# Fitting a minibinder to a Uma2 family endonuclease

A histidine sits on one strand of our target, with its polar ring close to a greasy run of valines and leucine. The target is a Uma2 family endonuclease from Pseudonocardiales, possibly one domain of the full protein. All the structures here are computer models, and every binding outcome is a prediction drawn from them.

Target: MGAPLSTTSLRTAADLSYEPDDGLRRELHDGVVLVVPSPNDDHSWEVRTADRALSATAPDDVYLLQNVGVHVGLRRLYVPDLVVVYRDAAFHDNGYDPGGVLLVVEVVSPSSVTLDRITKPAVYAEQIIPFYWRIEAEPRLFCHRLDPATGTYALDLELAPGEKADLTEPWSLTVDMGELVMPHKR

Starting 66-residue minibinder: SNMPDLVIAVLDEDGKILNFTFEEDEDGDLIFYDLDEDGEILDETEDEEIIDFLKKFVEKTFLPDR

Computed backbone of the complex, before any changes:
Amino acid sequence: MGAPLSTTSLRTAADLSYEPDDGLRRELHDGVVLVVPSPNDDHSWEVRTADRALSATAPDDVYLLQNVGVHVGLRRLYVPDLVVVYRDAAFHDNGYDPGGVLLVVEVVSPSSVTLDRITKPAVYAEQIIPFYWRIEAEPRLFCHRLDPATGTYALDLELAPGEKADLTEPWSLTVDMGELVMPHKR
Amino acid sequence: SNMPDLVIAVLDEDGKILNFTFEEDEDGDLIFYDLDEDGEILDETEDEEIIDFLKKFVEKTFLPDR
């Protein structure tokens, strides 16, 4: 019997309050801090446009928030690009409780492809978050819904570049993939 | 061709922030780099206990399908 040797101390979500105030987004996974690169213009446009599409018909009982923390387990705090929370969701120690989260939207960067395709959706599903959207390059949108029978996300809809669709979940809204491209790049 | 600027920040036992990044070579082996506080590469990470910790963390977090 013996404790493993470690030269590091594991962090908590509350510890993130003591990180440098340098404007960089920090996530926490299993006690390790990940410093996320600054978004480029396409990433920022995609987040802003997804926010507008969702906000246009959002019900009165939710907020759409960008770059706000969500507690996703012991020593785990993710900061999704966009999160939809109920008005009564609890916020503490740099993040919302996941029980108050309706939807998480992640815009994938090259450094986070496997994280956003595999690790994060598994973690969000463990936290019983009902909807998970992933926006990848070109852009392509993947809309997932938590299947309560399996405890995993089922892919409800994939939208290719230029496609337009009317959705009924997470509420009635229209997504126009052409709008996710900055106008001068169309 | 541009390497991502993702930084793994770990707090040592004395409360000092240690910054790392990594890359995967063409054989799939992970190479870790020590970074300064501005994110610039100082040197390849050589401390074996740190390498063992980072490898387990990266494999679990970024490469779970292996």

The binder's first strand pairs with the target's backbone at Val33 and Val35, while its helix lies against target His29, Val32 and Leu34. Each variant makes one or two replacements in the current lead, initially this starting design, and is compared with it.

## 1. T61I

Thr61, in the binder's helix, rests against target His29 and makes a backbone hydrogen bond to target Thr119. With T61I, predicted binding is improved, and the variant becomes the current lead.

Isoleucine keeps both interactions, and binder Ile8 now meets target Leu34. A larger, nonpolar side chain probably suits the histidine ring better.

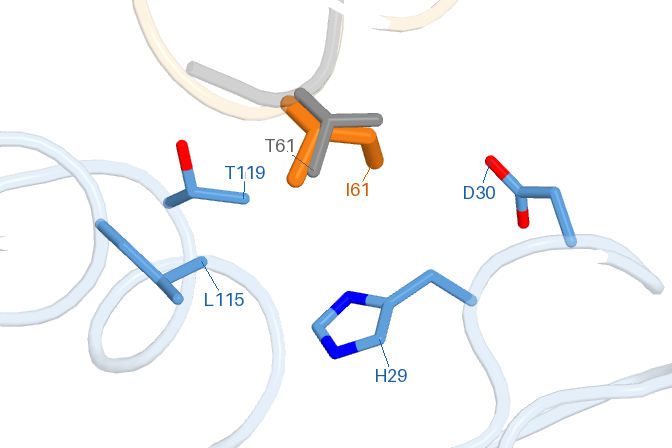
T61I beside target His29 and Thr119, with the old side chain in gray, the new one in orange and target residues in blue. Throughout, dashed lines are the polar contacts of just the one model drawn; the text follows the consensus of the predictions, so the two can differ.

## 2. L11I and F62D

Leu11, on the binder's first strand, touches target Ser9 and Arg11, while helix residue Phe62 covers target Leu34 and Leu115. Together, L11I and F62D are predicted to be severely damaging.

The model no longer places the binder reliably. Putting a charge against two leucines is a plausible cause, though the strand replacement may contribute.

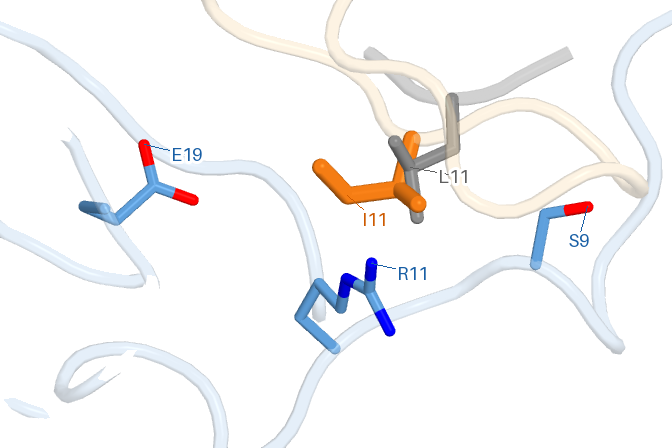
L11I with target Ser9, Arg11 and Glu19.

## 3. F53L and F57L

Two phenylalanines share a face of the binder's helix: Phe53 contacts target Leu5 and Val32, and Phe57 spans target His29, Val32 and Leu34. When both become leucine, predicted affinity falls steeply.

No trustworthy binding pose emerges. Leucine is hydrophobic too, so the missing ingredient may be the reach and flat surface of one or both rings.

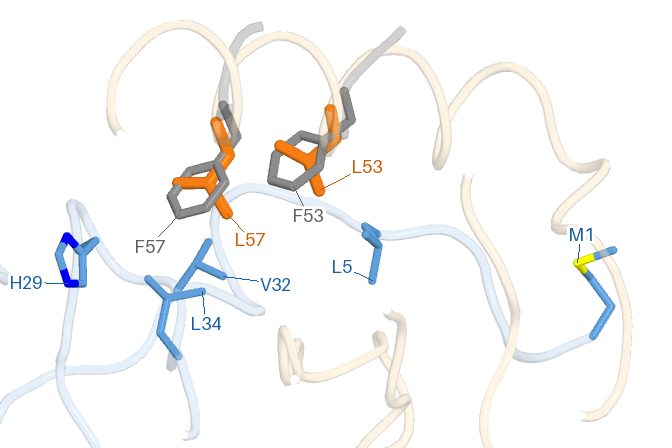
F53L and F57L with target Leu5, His29, Val32 and Leu34.

## 4. I8V and I61S

Binder Ile8 leans from the first strand onto target Leu34, and Ile61 lies against target His29. Shrinking both, through I8V and I61S, is expected to hurt badly.

Val8 still reaches the leucine, and Ser61 forms a hydrogen bond with the histidine, but the binder's tail loses contacts with target Thr114 and Ile118. The new bond seems not to repay the lost nonpolar surface, although the two replacements cannot be separated.

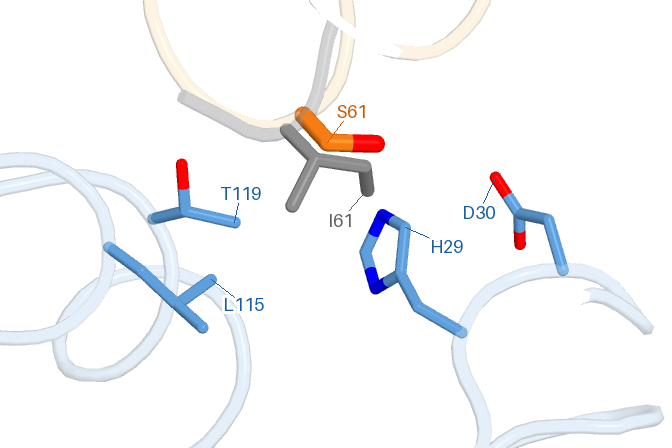
I61S with target His29, Asp30, Leu115 and Thr119.

## 5. L63F

Binder Leu63 lies just past the helix and has no lasting contact with the target. L63F leaves predicted binding essentially unchanged.

Phenylalanine finds no regular partner either, so its extra surface apparently goes unused.

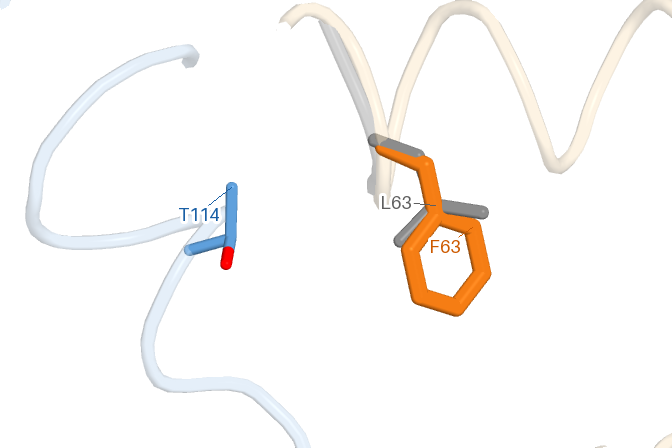
L63F with target Thr114.

## 6. F57L

This variant replaces only binder Phe57, the ring bridging target His29, Val32 and Leu34. Predicted binding is greatly reduced.

Leu57 retains just the valine contact, suggesting that it is too small to cover the patch. This replacement alone could account for the result of variant 3, which leaves the role of Phe53 open.

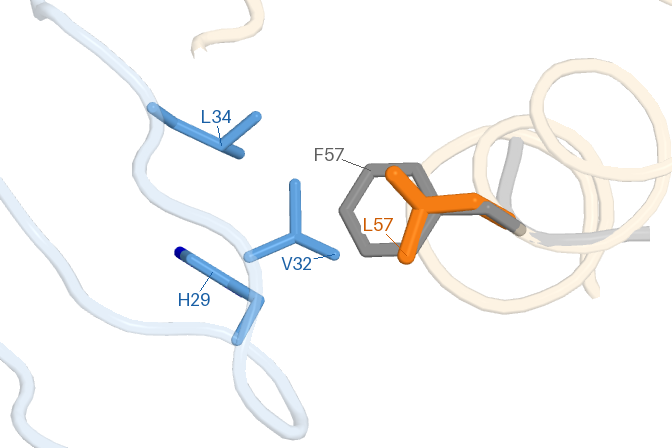
F57L with target His29, Val32 and Leu34.

## 7. E13W

Glu13, in a binder loop, only grazes target Ala3, Pro4, Ser6 and Ser9. E13W is predicted to diminish binding.

Tryptophan settles onto the alanine and proline, and binder Asp12 also reaches the alanine. These added contacts do not explain the setback.

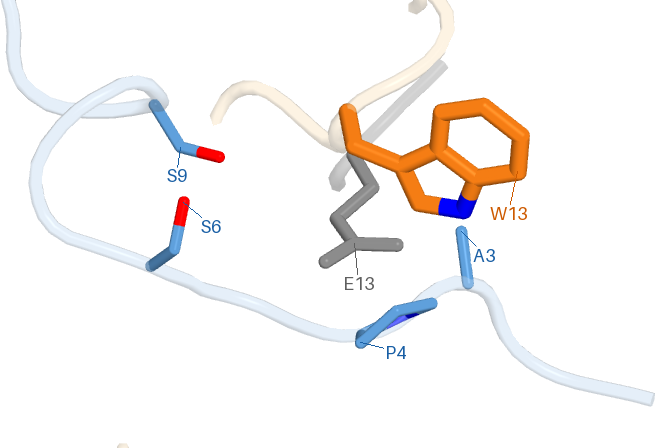
E13W with target Ala3, Pro4, Ser6 and Ser9.

## 8. D5E and A9G

Binder loop residue Asp5 brushes target Val35, Val36, Pro37 and Ser111. On the first strand, Ala9 both touches target Val33 and pairs with its backbone. With D5E and A9G, predicted affinity falls sharply.

Glu5 gains contact with Pro37 and a hydrogen bond to Ser111. Gly9 keeps the backbone pairing but has no side chain to lay on the valine. Glycine also tends to destabilize strands, making it the likelier, though unproven, culprit.

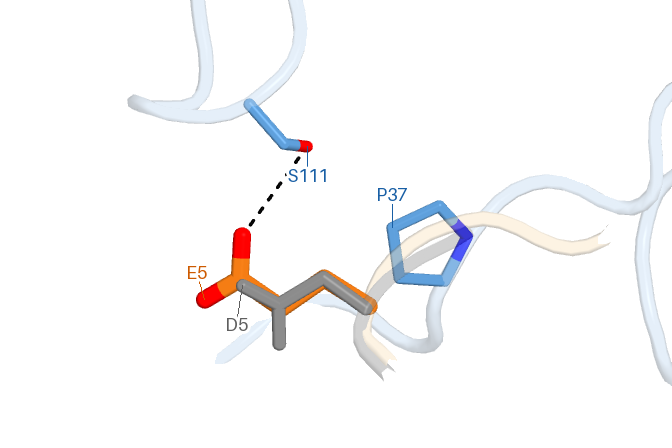
D5E with target Pro37 and Ser111.

## 9. D5T

Here binder Asp5, with its faint contacts around target Pro37 and Ser111, is replaced alone. D5T is predicted to be tolerated, with no clear gain.

Threonine merely skims target Val35 and Pro37, while binder Leu6 picks up the proline. The aspartate's charge appears dispensable.

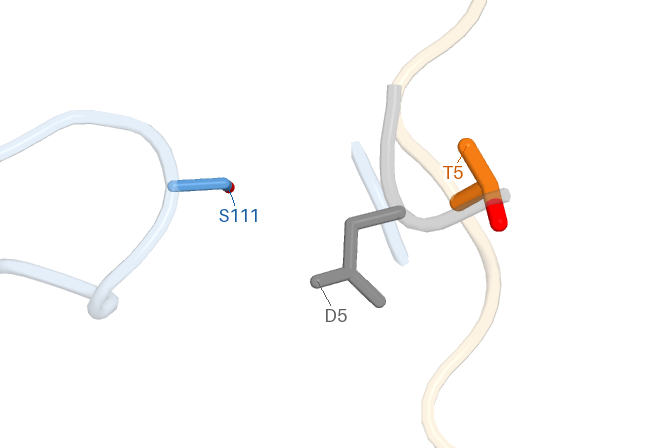
D5T with target Ser111.

## 10. L6R and F57M

Binder Leu6 sits in a loop, lightly touching the target from Leu34 to Pro37, while Phe57 covers target His29, Val32 and Leu34. The pairing of L6R and F57M is predicted to be highly damaging.

Arg6 only brushes target Ser111, and Met57 keeps just Val32. The salt bridge from binder Lys60 to target Asp30 also disappears. The echo of F57L points to the missing ring, though the arginine may add to the cost.

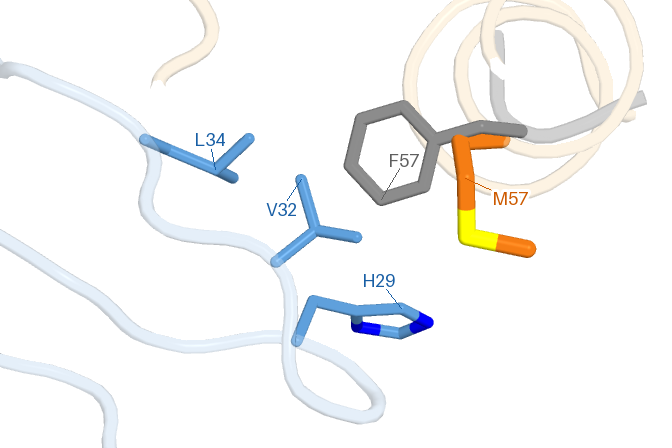
F57M with target His29, Val32 and Leu34.

## 11. A9E and E49K

Binder Ala9 rests on target Val33, and helix residue Glu49 hardly touches target Gly2, Ala3 and Pro4. A9E with E49K is predicted to boost binding, making this the current lead.

Glu9 preserves the strand pairing, touches target Val33 and Val35, and forms salt bridges with target Arg11 and Arg26. Those two positive charges probably outweigh repulsion from nearby target Glu19. Lys49 meets Gly2, however, and neither replacement is tested alone.

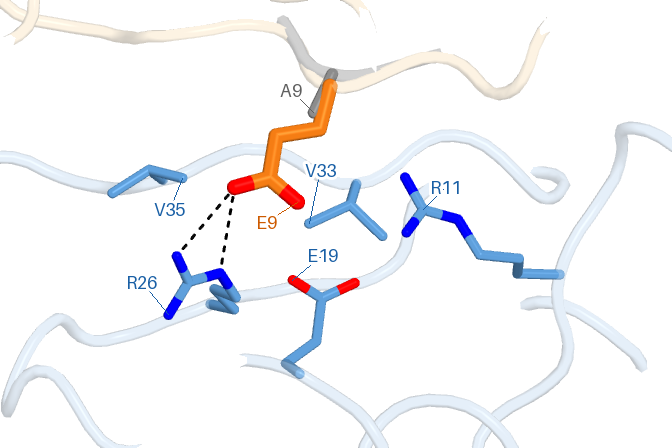
A9E with target Arg11, Glu19, Arg26, Val33 and Val35.

## 12. F62L

Phe62, at the end of the binder's helix, contacts target Leu34 and Leu115. After F62L, predicted binding is about the same, and the current lead keeps its phenylalanine.

Leucine reaches both partners, with some reshuffling of neighboring contacts. Unlike position 57, this spot seems content with a nonaromatic hydrophobic side chain.

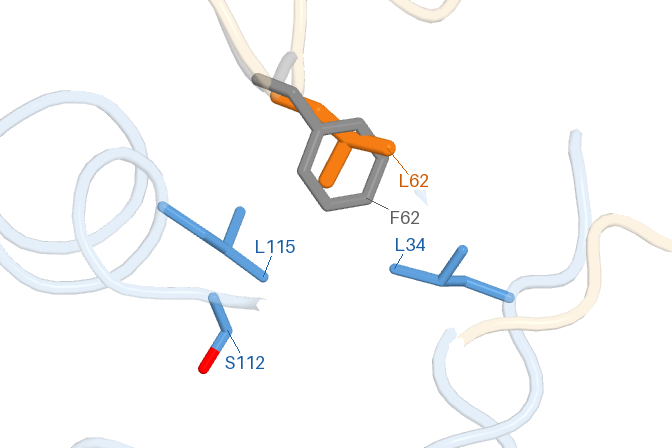
F62L with target Leu34, Ser112 and Leu115.

## 13. E13N

In the current lead, binder Glu13 touches target Ala3. E13N is expected neither to help nor to hurt appreciably.

Asparagine makes only glancing contacts along the target's N-terminal stretch, suggesting that little depends on this loop's negative charge at position 13.

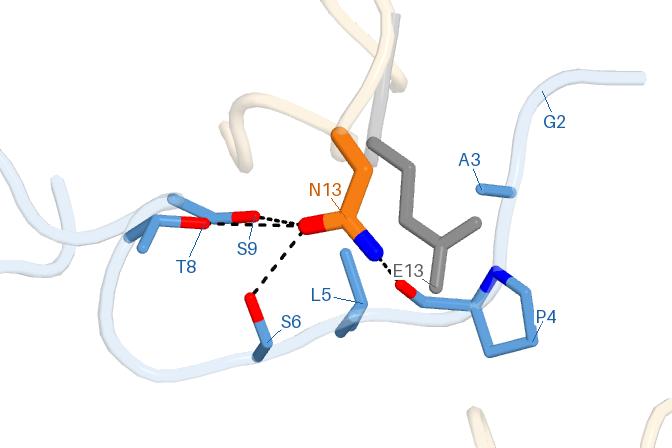
E13N with target Ala3, Pro4, Ser6, Thr8 and Ser9.

## 14. I50R and F62N

In the binder's helix, Ile50 lies on target Pro4, and Phe62 on target Leu34 and Leu115. Predicted binding is much reduced by I50R and F62N.

The binder shifts position. Arg50 contacts target Gly2 and Leu5 and bonds to the backbone of Ala3, while Asn62 loses Leu34 and scarcely reaches Leu115. As in variant 2, a polar residue at 62 may be at fault, but both cases involve a second replacement.

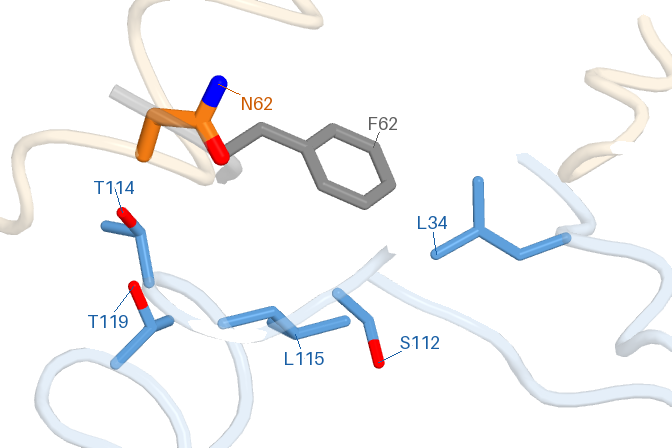
F62N with target Leu34, Thr114, Leu115 and Thr119.

## 15. D12L

Asp12 ends the binder's first strand, in slight contact with target Ala3 and Ser9. Predicted affinity holds roughly steady with D12L.

Leucine only grazes target Thr8 and Ser9. Binder Leu11 gains a backbone hydrogen bond to that serine while Phe53 loses target Leu5, changes that may offset each other.

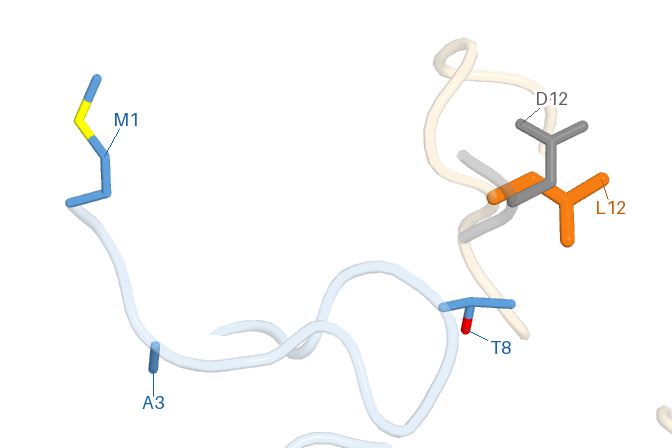
D12L with target Met1, Ala3 and Thr8.

## 16. G39F

Gly39 sits in a binder loop without any consistent target contact. G39F is predicted to be advantageous, and the variant takes over as the current lead.

The new ring lands on target Leu24, and binder Met3 gains contacts with target Val35 and Pro37. The benefit probably comes from covering more hydrophobic surface, which the ring in L63F never finds.

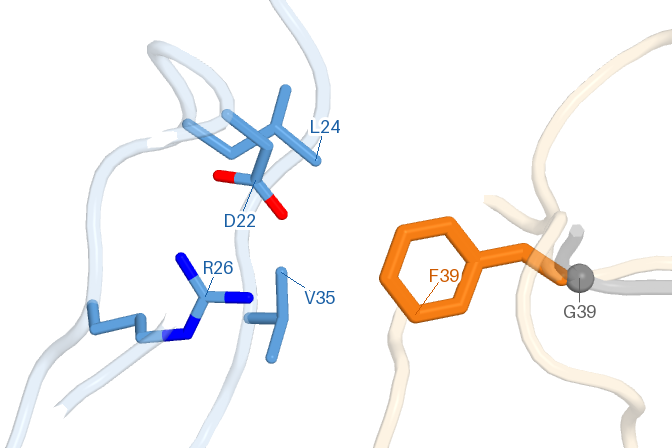
G39F with target Asp22, Leu24, Arg26 and Val35.

## 17. D12M

Binder Asp12 now lies against target Pro4. With D12M, predicted binding is largely unchanged.

Methionine touches target Leu5 instead. As with leucine, a greasier side chain here seems only to trade one contact for another.

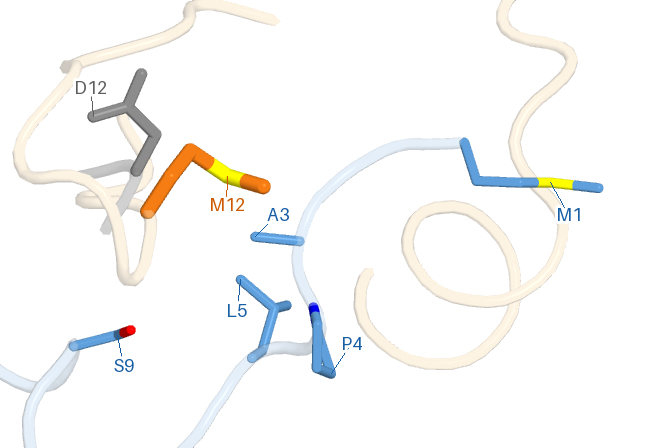
D12M with target Ala3, Pro4 and Leu5.

## What this target wants

The best design overall is variant 16, which carries A9E, G39F, E49K and T61I. Its predicted binding is greatly improved over the start, and its interface is modeled with confidence.

Final binder: SNMPDLVIEVLDEDGKILNFTFEEDEDGDLIFYDLDEDFEILDETEDEKIIDFLKKFVEKIFLPDR

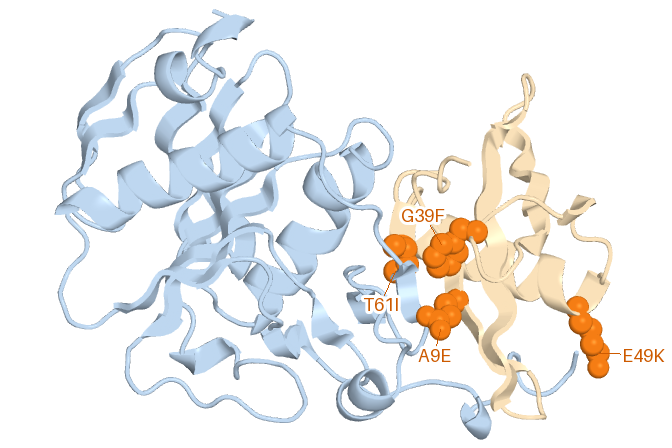
The final complex, with the target in pale blue, the binder in pale orange and side chains that differ from the start as orange spheres.

The predictions favor a paired strand backed by a hydrophobic helix face. Binder positions 7 and 9 hold the backbone of target Val35 and Val33. Glutamate at 9 suits target Arg11 and Arg26, though its gain comes together with Lys49.

On the helix, the models favor phenylalanine at 57 across target His29, Val32 and Leu34, isoleucine at 61 against the histidine, and phenylalanine or leucine at 62 over target Leu34 and Leu115. Binder Phe53 and the salt bridge from Lys60 to target Asp30 remain in place, without being tested alone. A phenylalanine at loop position 39 extends the interface to target Leu24.

Binder positions 5, 12, 13 and 63 each accept some change without predicted gain, but tryptophan at 13 is disfavored. Above all, the predictions warn against shrinking Phe57. On the weaker evidence of paired replacements, they also discourage glycine at 9, serine at 61 and polar side chains at 62.